The target is alkyl hydroperoxide reductase C, an enzyme that breaks down peroxides. Its site combines helix and loop residues, with exposed aromatic rings, small nonpolar side chains and charged groups. The binder is a 63-residue minibinder built around two helices. All structures and outcomes here come from computer prediction rather than experiment.

Target sequence: MNFVGHEIEDFKVNAYQDGETKEVTKADVLGKWSIFFFYPADFSFVCPTELEALQDEYENFKQADAEIYSVSEDTEFVHKAWAEASEKIGKIKYHMLADPAGKLARMFDVLDEDAGQAYRGVFIVDPDGKIQSYTINNMGIGRSAAEILRTLQAAQFVREHGDRVCPANWKPGQDSIKPSLDLVGKL

Starting binder sequence: GLSDDDIEDERFALRNALRRLPEIIEEARDRNLDDEDFRQFSAEFRGEFITVAIIAYDLAKNR

Predicted starting complex, target first:
């Protein structure tokens, strides 16, 4: 199924953030740009490198007015245990969502039902709750936080400038294109 | 009270935690753990054990 342009469904999950547990719902996500960052498991090899990379970019995501929601099938109790045991995970300031019921992972079609774990999916969601871009990587393929940020910023630009598009490798500050039939074959 | 859907959600979560606990134990038994590895496996076991305890209590308490 192609999720681009589709609105996320209602959800209610527990989360770990900065020493505390809390509840996160779709209502908390609407009105903001959001990154849903699925990973297979706490206490694993590839996941901590990715989660740390997201934290290293956290201030850049905040400056772009975006929230980061990491998601795994582990409970908030396992998230807390991990953050207490790992100095790198303990530094994370963004929301660590707990999806032990598999509801979010099924909603985004990234749940391995037999393993009870999510594939490495990243979903960029706009303020209306609509998915703008996503990737899904196999378990051994880590993702680039810098590329997620670049794609988010391109999606924000296109939303703000409805008559423009971002060409390949676009970064903020570079030229954009205003589509026209007169340009076909000339770029 | 829990609805039938809430019960199924909790059963799914419990099954996963109960599967993970023996894997954590076997991994710890298969290696000479340095202090960092021991802390990590110990914390992982604690998180899953708390998960099982809370879900099992919730399911037992009146659906």
């Amino acid at each position: 199924m192609n999720f681009v342009g589709h609105e996320i469904e209602d959800f209610k999950v527990n989360a770990y953030q900065d020493g505390e547990t809390k509840e996160v719902t779709k209502a908390d996500v609407l009105g903001k740009w959001s990154i849903f960052f699925f990973y297979p498991a706490d206490f694993s090899f590839v996941c901590p490198t990715e989660l740390e990379a997201l934290q290293d970019e956290y201030e850049n995501f905040k400056q772009a007015d975006a929230e980061i929601y990491s998601v795994s099938e582990d409970t908030e109790f396992v998230h807390k245990a991990w953050a207490e045991a790992s100095e790198k995970i303990g530094k994370i300031k963004y929301h660590m969502l707990a999806d032990p019921a598999g509801k979010l992972a099924r909603m985004f079609d990234v749940l391995d039902e037999d393993a009870g774990q999510a594939y490495r999916g990243v979903f960029i969601v706009d303020p209306d709750g609509k998915i703008q871009s996503y990737t899904i990587n196999n378990m051994g393929i880590g993702r680039s936080a810098a590329e997620i940020l670049r794609t988010l910023q391109a999606a924000q630009f296109v939303r703000e400038h409805g008559d423009r598009v971002c060409p390949a490798n676009w970064k903020p500050g570079q030229d954009s294109i205003k589509p026209s039939l007169d340009l076909v074959g000339k770029l | 009270g829990l609805s039938d859907d809430d019960i199924e959600d909790e059963r799914f979560a419990l099954r996963n935690a109960l599967r993970r606990l023996p894997e954590i134990i076997e991994e710890a038994r298969d290696r000479n753990l340095d202090d960092e590895d021991f802390r990590q496996f110990s914390a992982e076991f604690r998180g899953e054990f708390i998960t099982v305890a809370i879900i099992a209590y919730d399911l037992a308490k009146n659906r």

## Variant 1

Q: The binder's Phe12 rests on target Ala101, and its Glu44 lies against target Phe43. How does Phe12Tyr + Glu44Leu compare with the start?

A: It ranks better and becomes the running best. Both positions keep their partners. Leucine probably suits an aromatic ring better than a carboxylate does, though either substitution could be responsible.

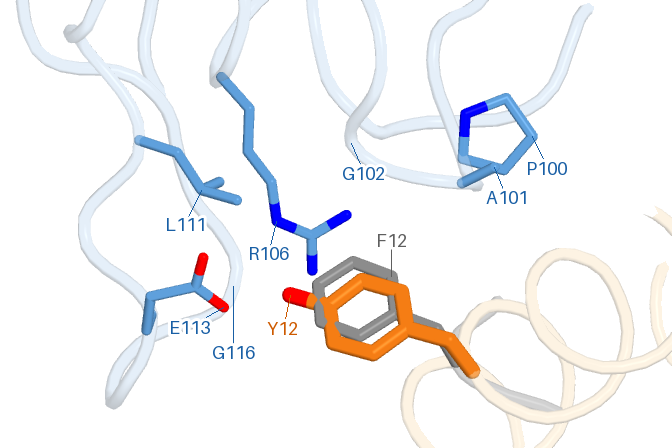
Phe12Tyr near target Ala101 and Leu111, with the old side chain gray, the new one orange and target residues blue. Here and below, any dashes link polar atoms that lie close in one sampled model; the description keeps to bonds found in a majority of the models.

## Variant 2

Q: Binder Ala43 touches target Phe43, and binder Ile50 touches target Phe77. What does Ala43Gly + Ile50His do?

A: The variant ranks worse, with no reliable placement on the target. Glycine may loosen the second helix, and histidine may cover Phe77 less well.

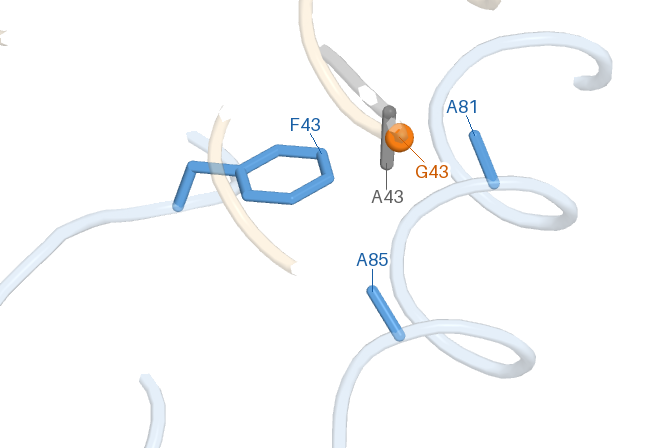
Ala43Gly beside target Phe43, Ala81 and Ala85.

## Variant 3

Q: Binder Asp9 contacts target Ala101 and forms a salt bridge with Lys103. Binder Arg31 grazes target Phe45, and binder Ala43 meets target Phe43. How does Asp9Arg + Arg31Trp + Ala43Pro fare?

A: It ranks far worse, and its docking is uncertain. Placing a positive charge opposite Lys103 is a plausible cause, as is putting proline in a helix.

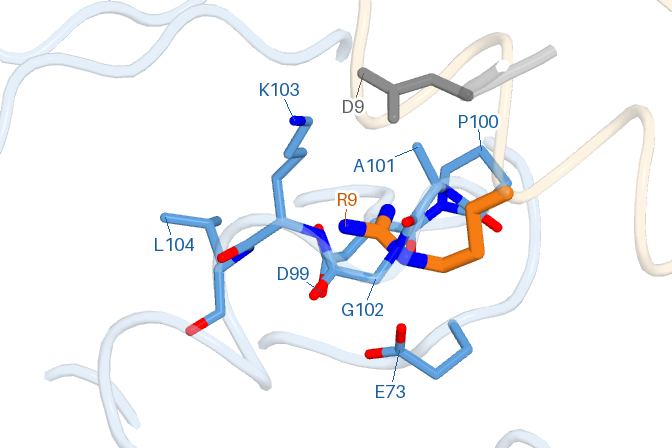
Asp9Arg, overlaid on the earlier design's pose, near target Ala101 and Lys103.

## Variant 4

Q: Binder Ile54 leans on target Phe77. What happens with Ile54Thr?

A: The design ranks better and takes over as the running best. Threonine still touches Phe77, so the contacts leave the gain unexplained.

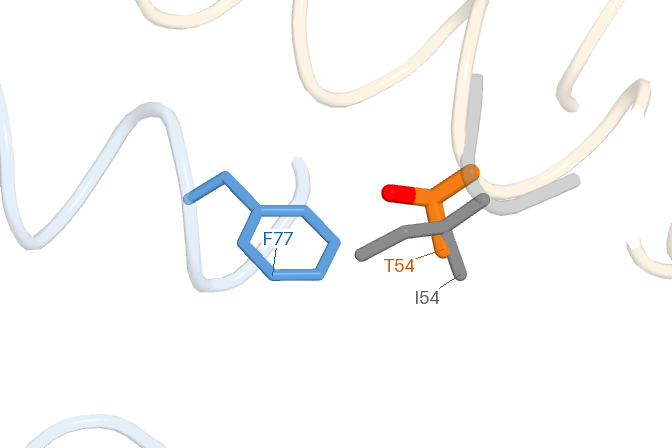
Ile54Thr beside target Phe77.

## Variant 5

Q: Binder Ala43 and Leu44 both touch target Phe43. What follows from Ala43Arg + Leu44Ile?

A: The result ranks far worse, without a dependable pose. Arginine may be too bulky here, or isoleucine's branching may fit the ring poorly.

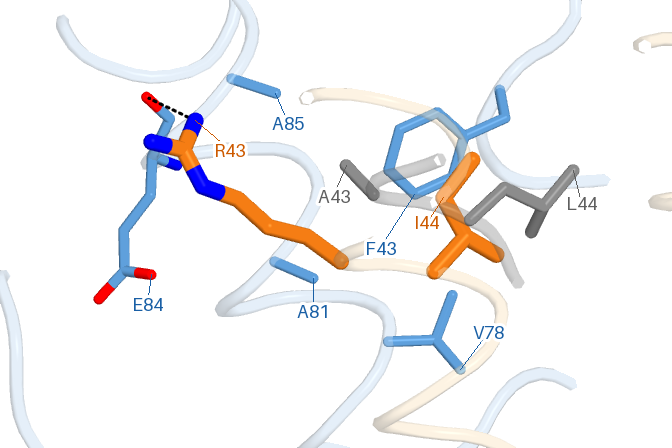
Ala43Arg + Leu44Ile near target Phe43, Val78 and Ala81.

## Variant 6

Q: Binder Thr51 sits against target Thr75 and hydrogen-bonds to it. How does Thr51Val rank?

A: Far worse, and the binder has no clear placement. Valine is nearly threonine's shape but lacks its hydroxyl, which suggests that the hydrogen bond matters.

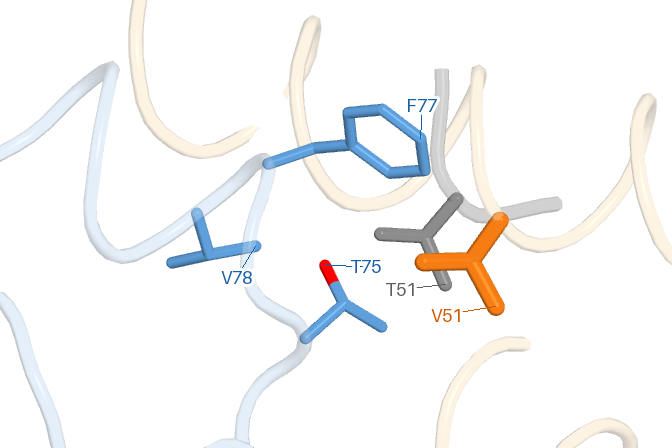
Thr51Val near target Thr75, Phe77 and Val78.

## Variant 7

Q: Binder Arg39 touches target Ala85 and hydrogen-bonds to its backbone. What does Arg39Lys change?

A: The ranking is about the same, and arginine stays. Lysine only brushes Ala85, so that hydrogen bond appears dispensable.

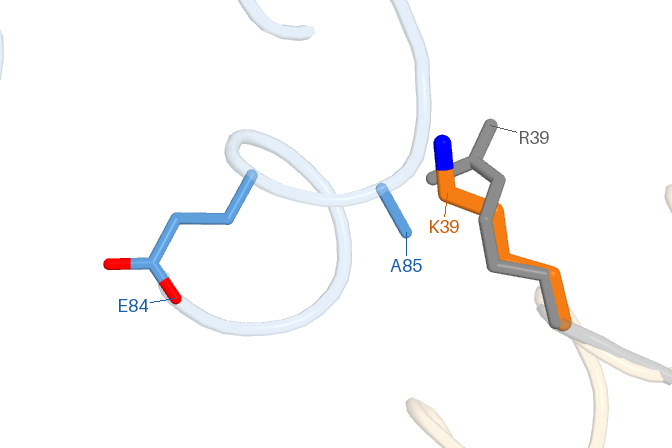
Arg39Lys near target Glu84 and Ala85.

## Variant 8

Q: Binder Arg20 is at the edge of contact with target Asp74, while binder Leu44 meets target Phe43. How does Arg20Ile + Leu44Glu do?

A: This pair ranks far worse and yields no trustworthy pose. It returns a charge to a nonpolar patch and removes a positive charge near Asp74, and either could hurt.

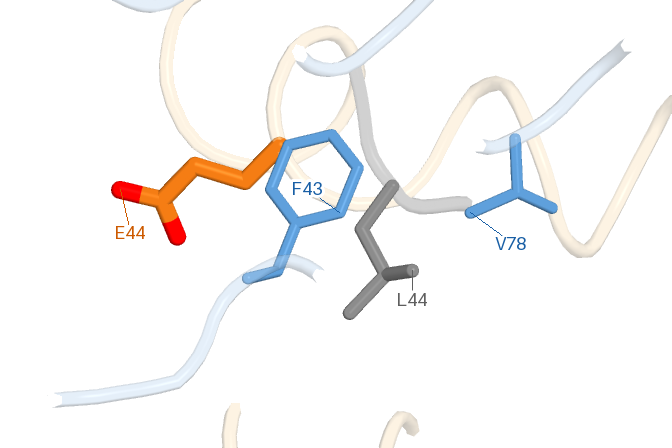
Leu44Glu, overlaid on the earlier design's pose, near target Phe43 and Val78.

## Variant 9

Q: Binder Asp5 has no consistent partner. Binder Glu48 touches target Val78 and lies near the similarly charged Asp74. What comes of Asp5Glu + Glu48Tyr?

A: The variant ranks better, and both substitutions carry forward. Glu5 forms a salt bridge with target Lys103, while Tyr48 keeps Val78 and hydrogen-bonds to Asp74. Binder Asn16 also bonds to the backbone of target Gly116. Longer reach and relief of repulsion may both contribute.

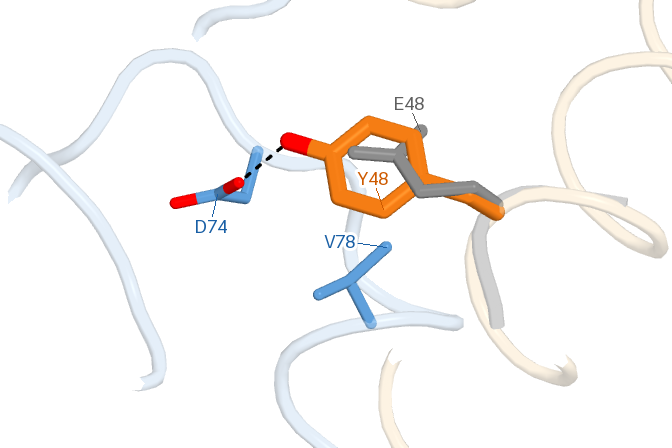
Glu48Tyr beside target Asp74 and Val78.

## Variant 10

Q: Binder Thr51 still touches and hydrogen-bonds to target Thr75. What about Thr51Ser?

A: It ranks level with the running best and is not adopted. Serine preserves both interactions, although binder Asn16 loses its bond to target Gly116. Taken with the valine result, this suggests that the hydroxyl matters more than the methyl.

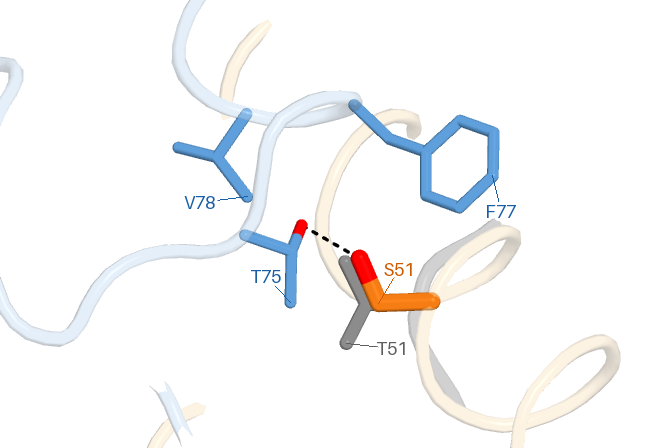
Thr51Ser near target Thr75, Phe77 and Val78.

## Variant 11

Q: Binder Glu36 skims target Ala85, Arg39 bonds to that residue's backbone, and Thr51 bonds to target Thr75. How does Glu36Ile + Arg39Asn + Thr51Tyr fare?

A: It ranks far worse, with no settled pose. Tyrosine's hydroxyl may sit too far out to replace threonine's, but the other substitutions could share the blame.

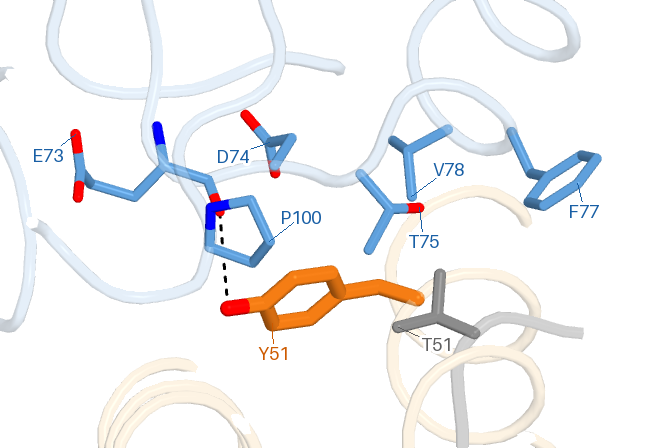
Thr51Tyr near target Asp74, Thr75 and Phe77.

## Variant 12

Q: Binder Ser42 makes no lasting contact with the target. What does Ser42Arg do?

A: The ranking hardly moves, and serine stays. Arginine finds no partner either, probably because this position lies outside the interface.

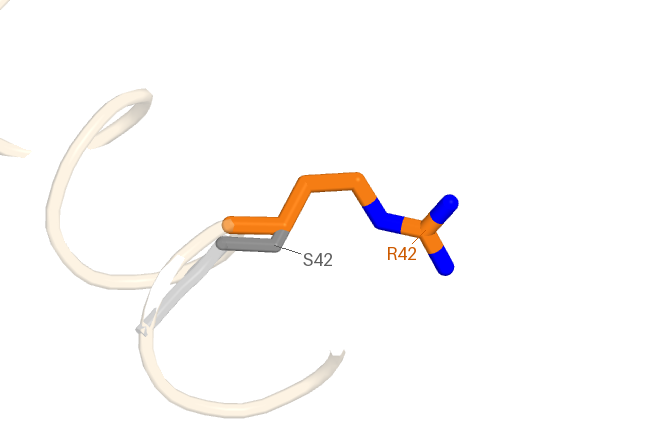
Ser42Arg, with no target residue close enough to draw.

## Variant 13

Q: Binder Asp4 has no regular partner, Gln40 touches target Phe43 and Ala85, and Thr51 bonds to target Thr75. How does Asp4Pro + Gln40Val + Thr51Ser compare?

A: It ranks better and is the new running best. Pro4 remains unengaged, Ser51 keeps the bond, and Val40 meets target Ala85 and Ser86. Binder Leu44 gains target Trp82, while Arg39 stops resting on Ala85. Serine alone was neutral, so improved nonpolar packing around Val40 is plausible, though proline may also help the first helix start.

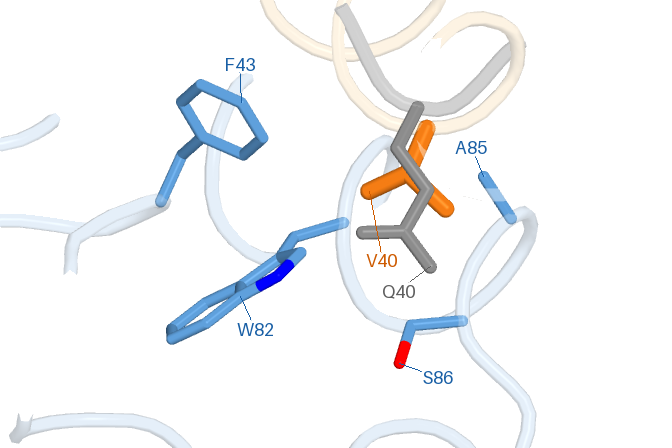
Gln40Val among target Phe43, Trp82, Ala85 and Ser86.

## Variant 14

Q: Binder Phe41 lies against target Phe43, and binder Ala43 now only brushes target Ala81 and Ala85. What results from Phe41Ile + Ala43Pro?

A: The design ranks worse. Pro43 touches target Phe43 and Ala85, but Ile41 loses contact, as does the bond from binder Asn16 to target Gly116. The missing aromatic pairing or a strained helix could explain the drop.

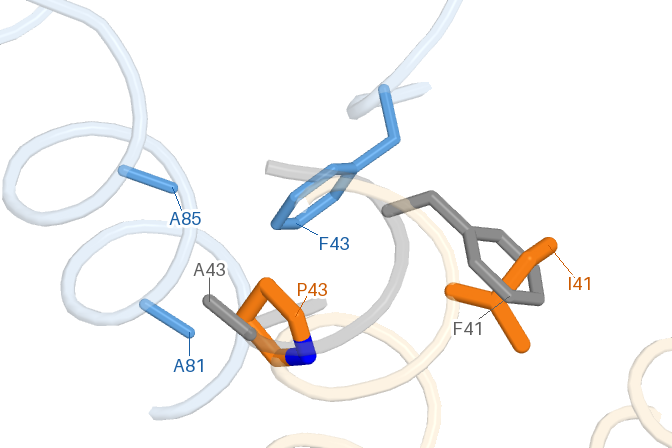
Phe41Ile + Ala43Pro near target Phe43, Ala81 and Ala85.

## Variant 15

Q: Binder Ala17 has no stable target contact. What happens with Ala17Gln?

A: This ranks better and becomes the running best. Glutamine touches target Thr75 and hydrogen-bonds to the backbone of Glu73, apparently spanning a gap that alanine cannot. Binder Tyr12 gains target Leu111, and both Tyr12 and Arg15 bond to the backbone of target Glu113, while Asn16 releases target Gly116.

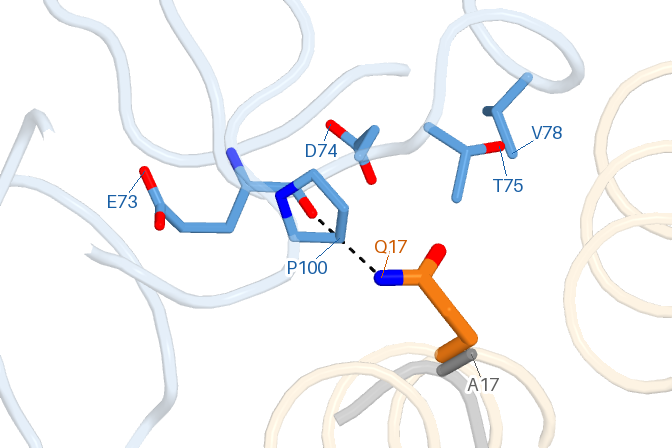
Ala17Gln near target Glu73, Asp74 and Thr75.

## Variant 16

Q: Binder Ile24 rests against target Phe43. How does Ile24Gln do?

A: It ranks far worse. Glutamine only grazes target Asp42 and Phe43, and binder Tyr12 and Arg15 lose their recent gains. Backbone bonds return from binder Asn16 to target Gly116 and from Arg39 to Ala85, but do not compensate. The ring probably needs a nonpolar neighbor here.

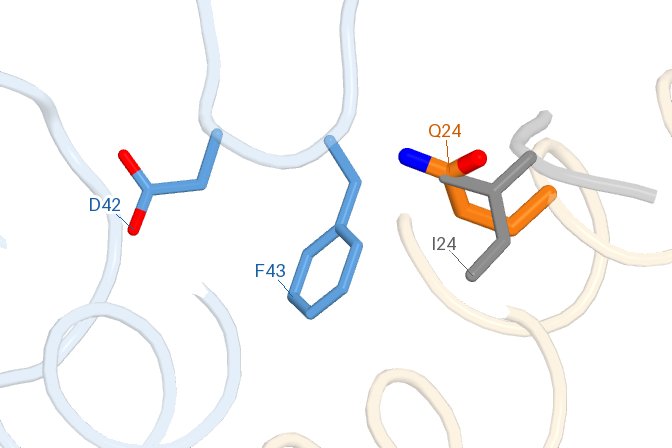
Ile24Gln beside target Asp42 and Phe43.

## Variant 17

Q: Binder Asn16 now hydrogen-bonds to the backbone of target Pro100. What is the effect of Asn16Gln?

A: The two designs rank about equally, and asparagine stays. Glutamine makes only glancing contact with target Pro100 and Gly116, and the binder's links to target Leu111 and Glu113 disappear. These contacts therefore seem not to decide the ranking by themselves.

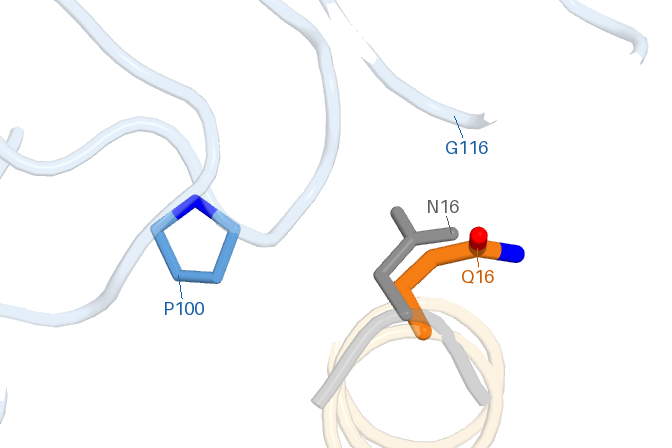
Asn16Gln near target Pro100 and Gly116.

## Variant 18

Q: Binder Glu27 lightly touches target Phe43. Binder Tyr48 contacts target Val78 and Asp74, hydrogen-bonding to the latter. How does Glu27Asn + Tyr48His fare?

A: The variant ranks far worse. Asn27 has no partner, and His48 keeps only Val78. The links to target Leu111 and Glu113 vanish, while binder Asn16 and Arg20 gain backbone bonds around target Ala115 and Gly116. Histidine may be too short to reach Asp74, though its effect is not isolated.

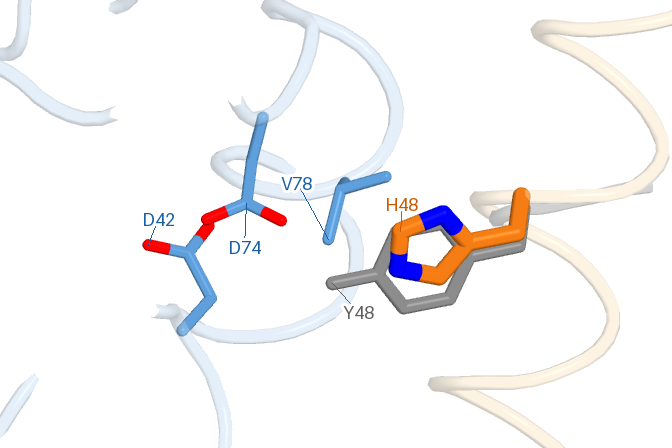
Tyr48His near target Asp42, Asp74 and Val78.

## What the target wants

The overall best is variant 15, which ranks far better than the start and has a confidently predicted interface. It carries Asp4Pro + Asp5Glu + Phe12Tyr + Ala17Gln + Gln40Val + Glu44Leu + Glu48Tyr + Thr51Ser + Ile54Thr.

Final binder sequence: GLSPEDIEDERYALRNQLRRLPEIIEEARDRNLDDEDFRVFSALFRGYFISVATIAYDLAKNR

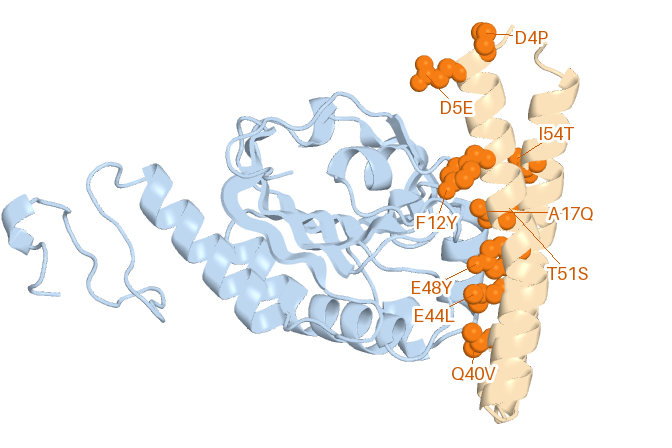
The final complex, with the target pale blue, the binder pale orange and side chains that differ from the start as orange spheres.

The predictions favor nonpolar side chains around target Phe43, supplied by binder Ile24, Leu33, Val40, Phe41 and Leu44, with Ile50 and Thr54 covering target Phe77. Near target residues 73 to 75, they favor hydrogen bonding: a small hydroxyl side chain at binder position 51, glutamine at 17 and tyrosine at 48. Acidic residues at binder positions 5 and 9 complement target Lys103. The evidence is most direct for positions 17, 24, 51 and 54, where single substitutions changed the ranking.

The predictions argue against a polar residue at binder position 24 and against losing the hydroxyl at 51. Less certainly, because these substitutions came with others, they disfavor acids at 44 or 48, histidine at 48 or 50, a positive charge at 9, and glycine, proline or arginine in place of the binder's Ala43.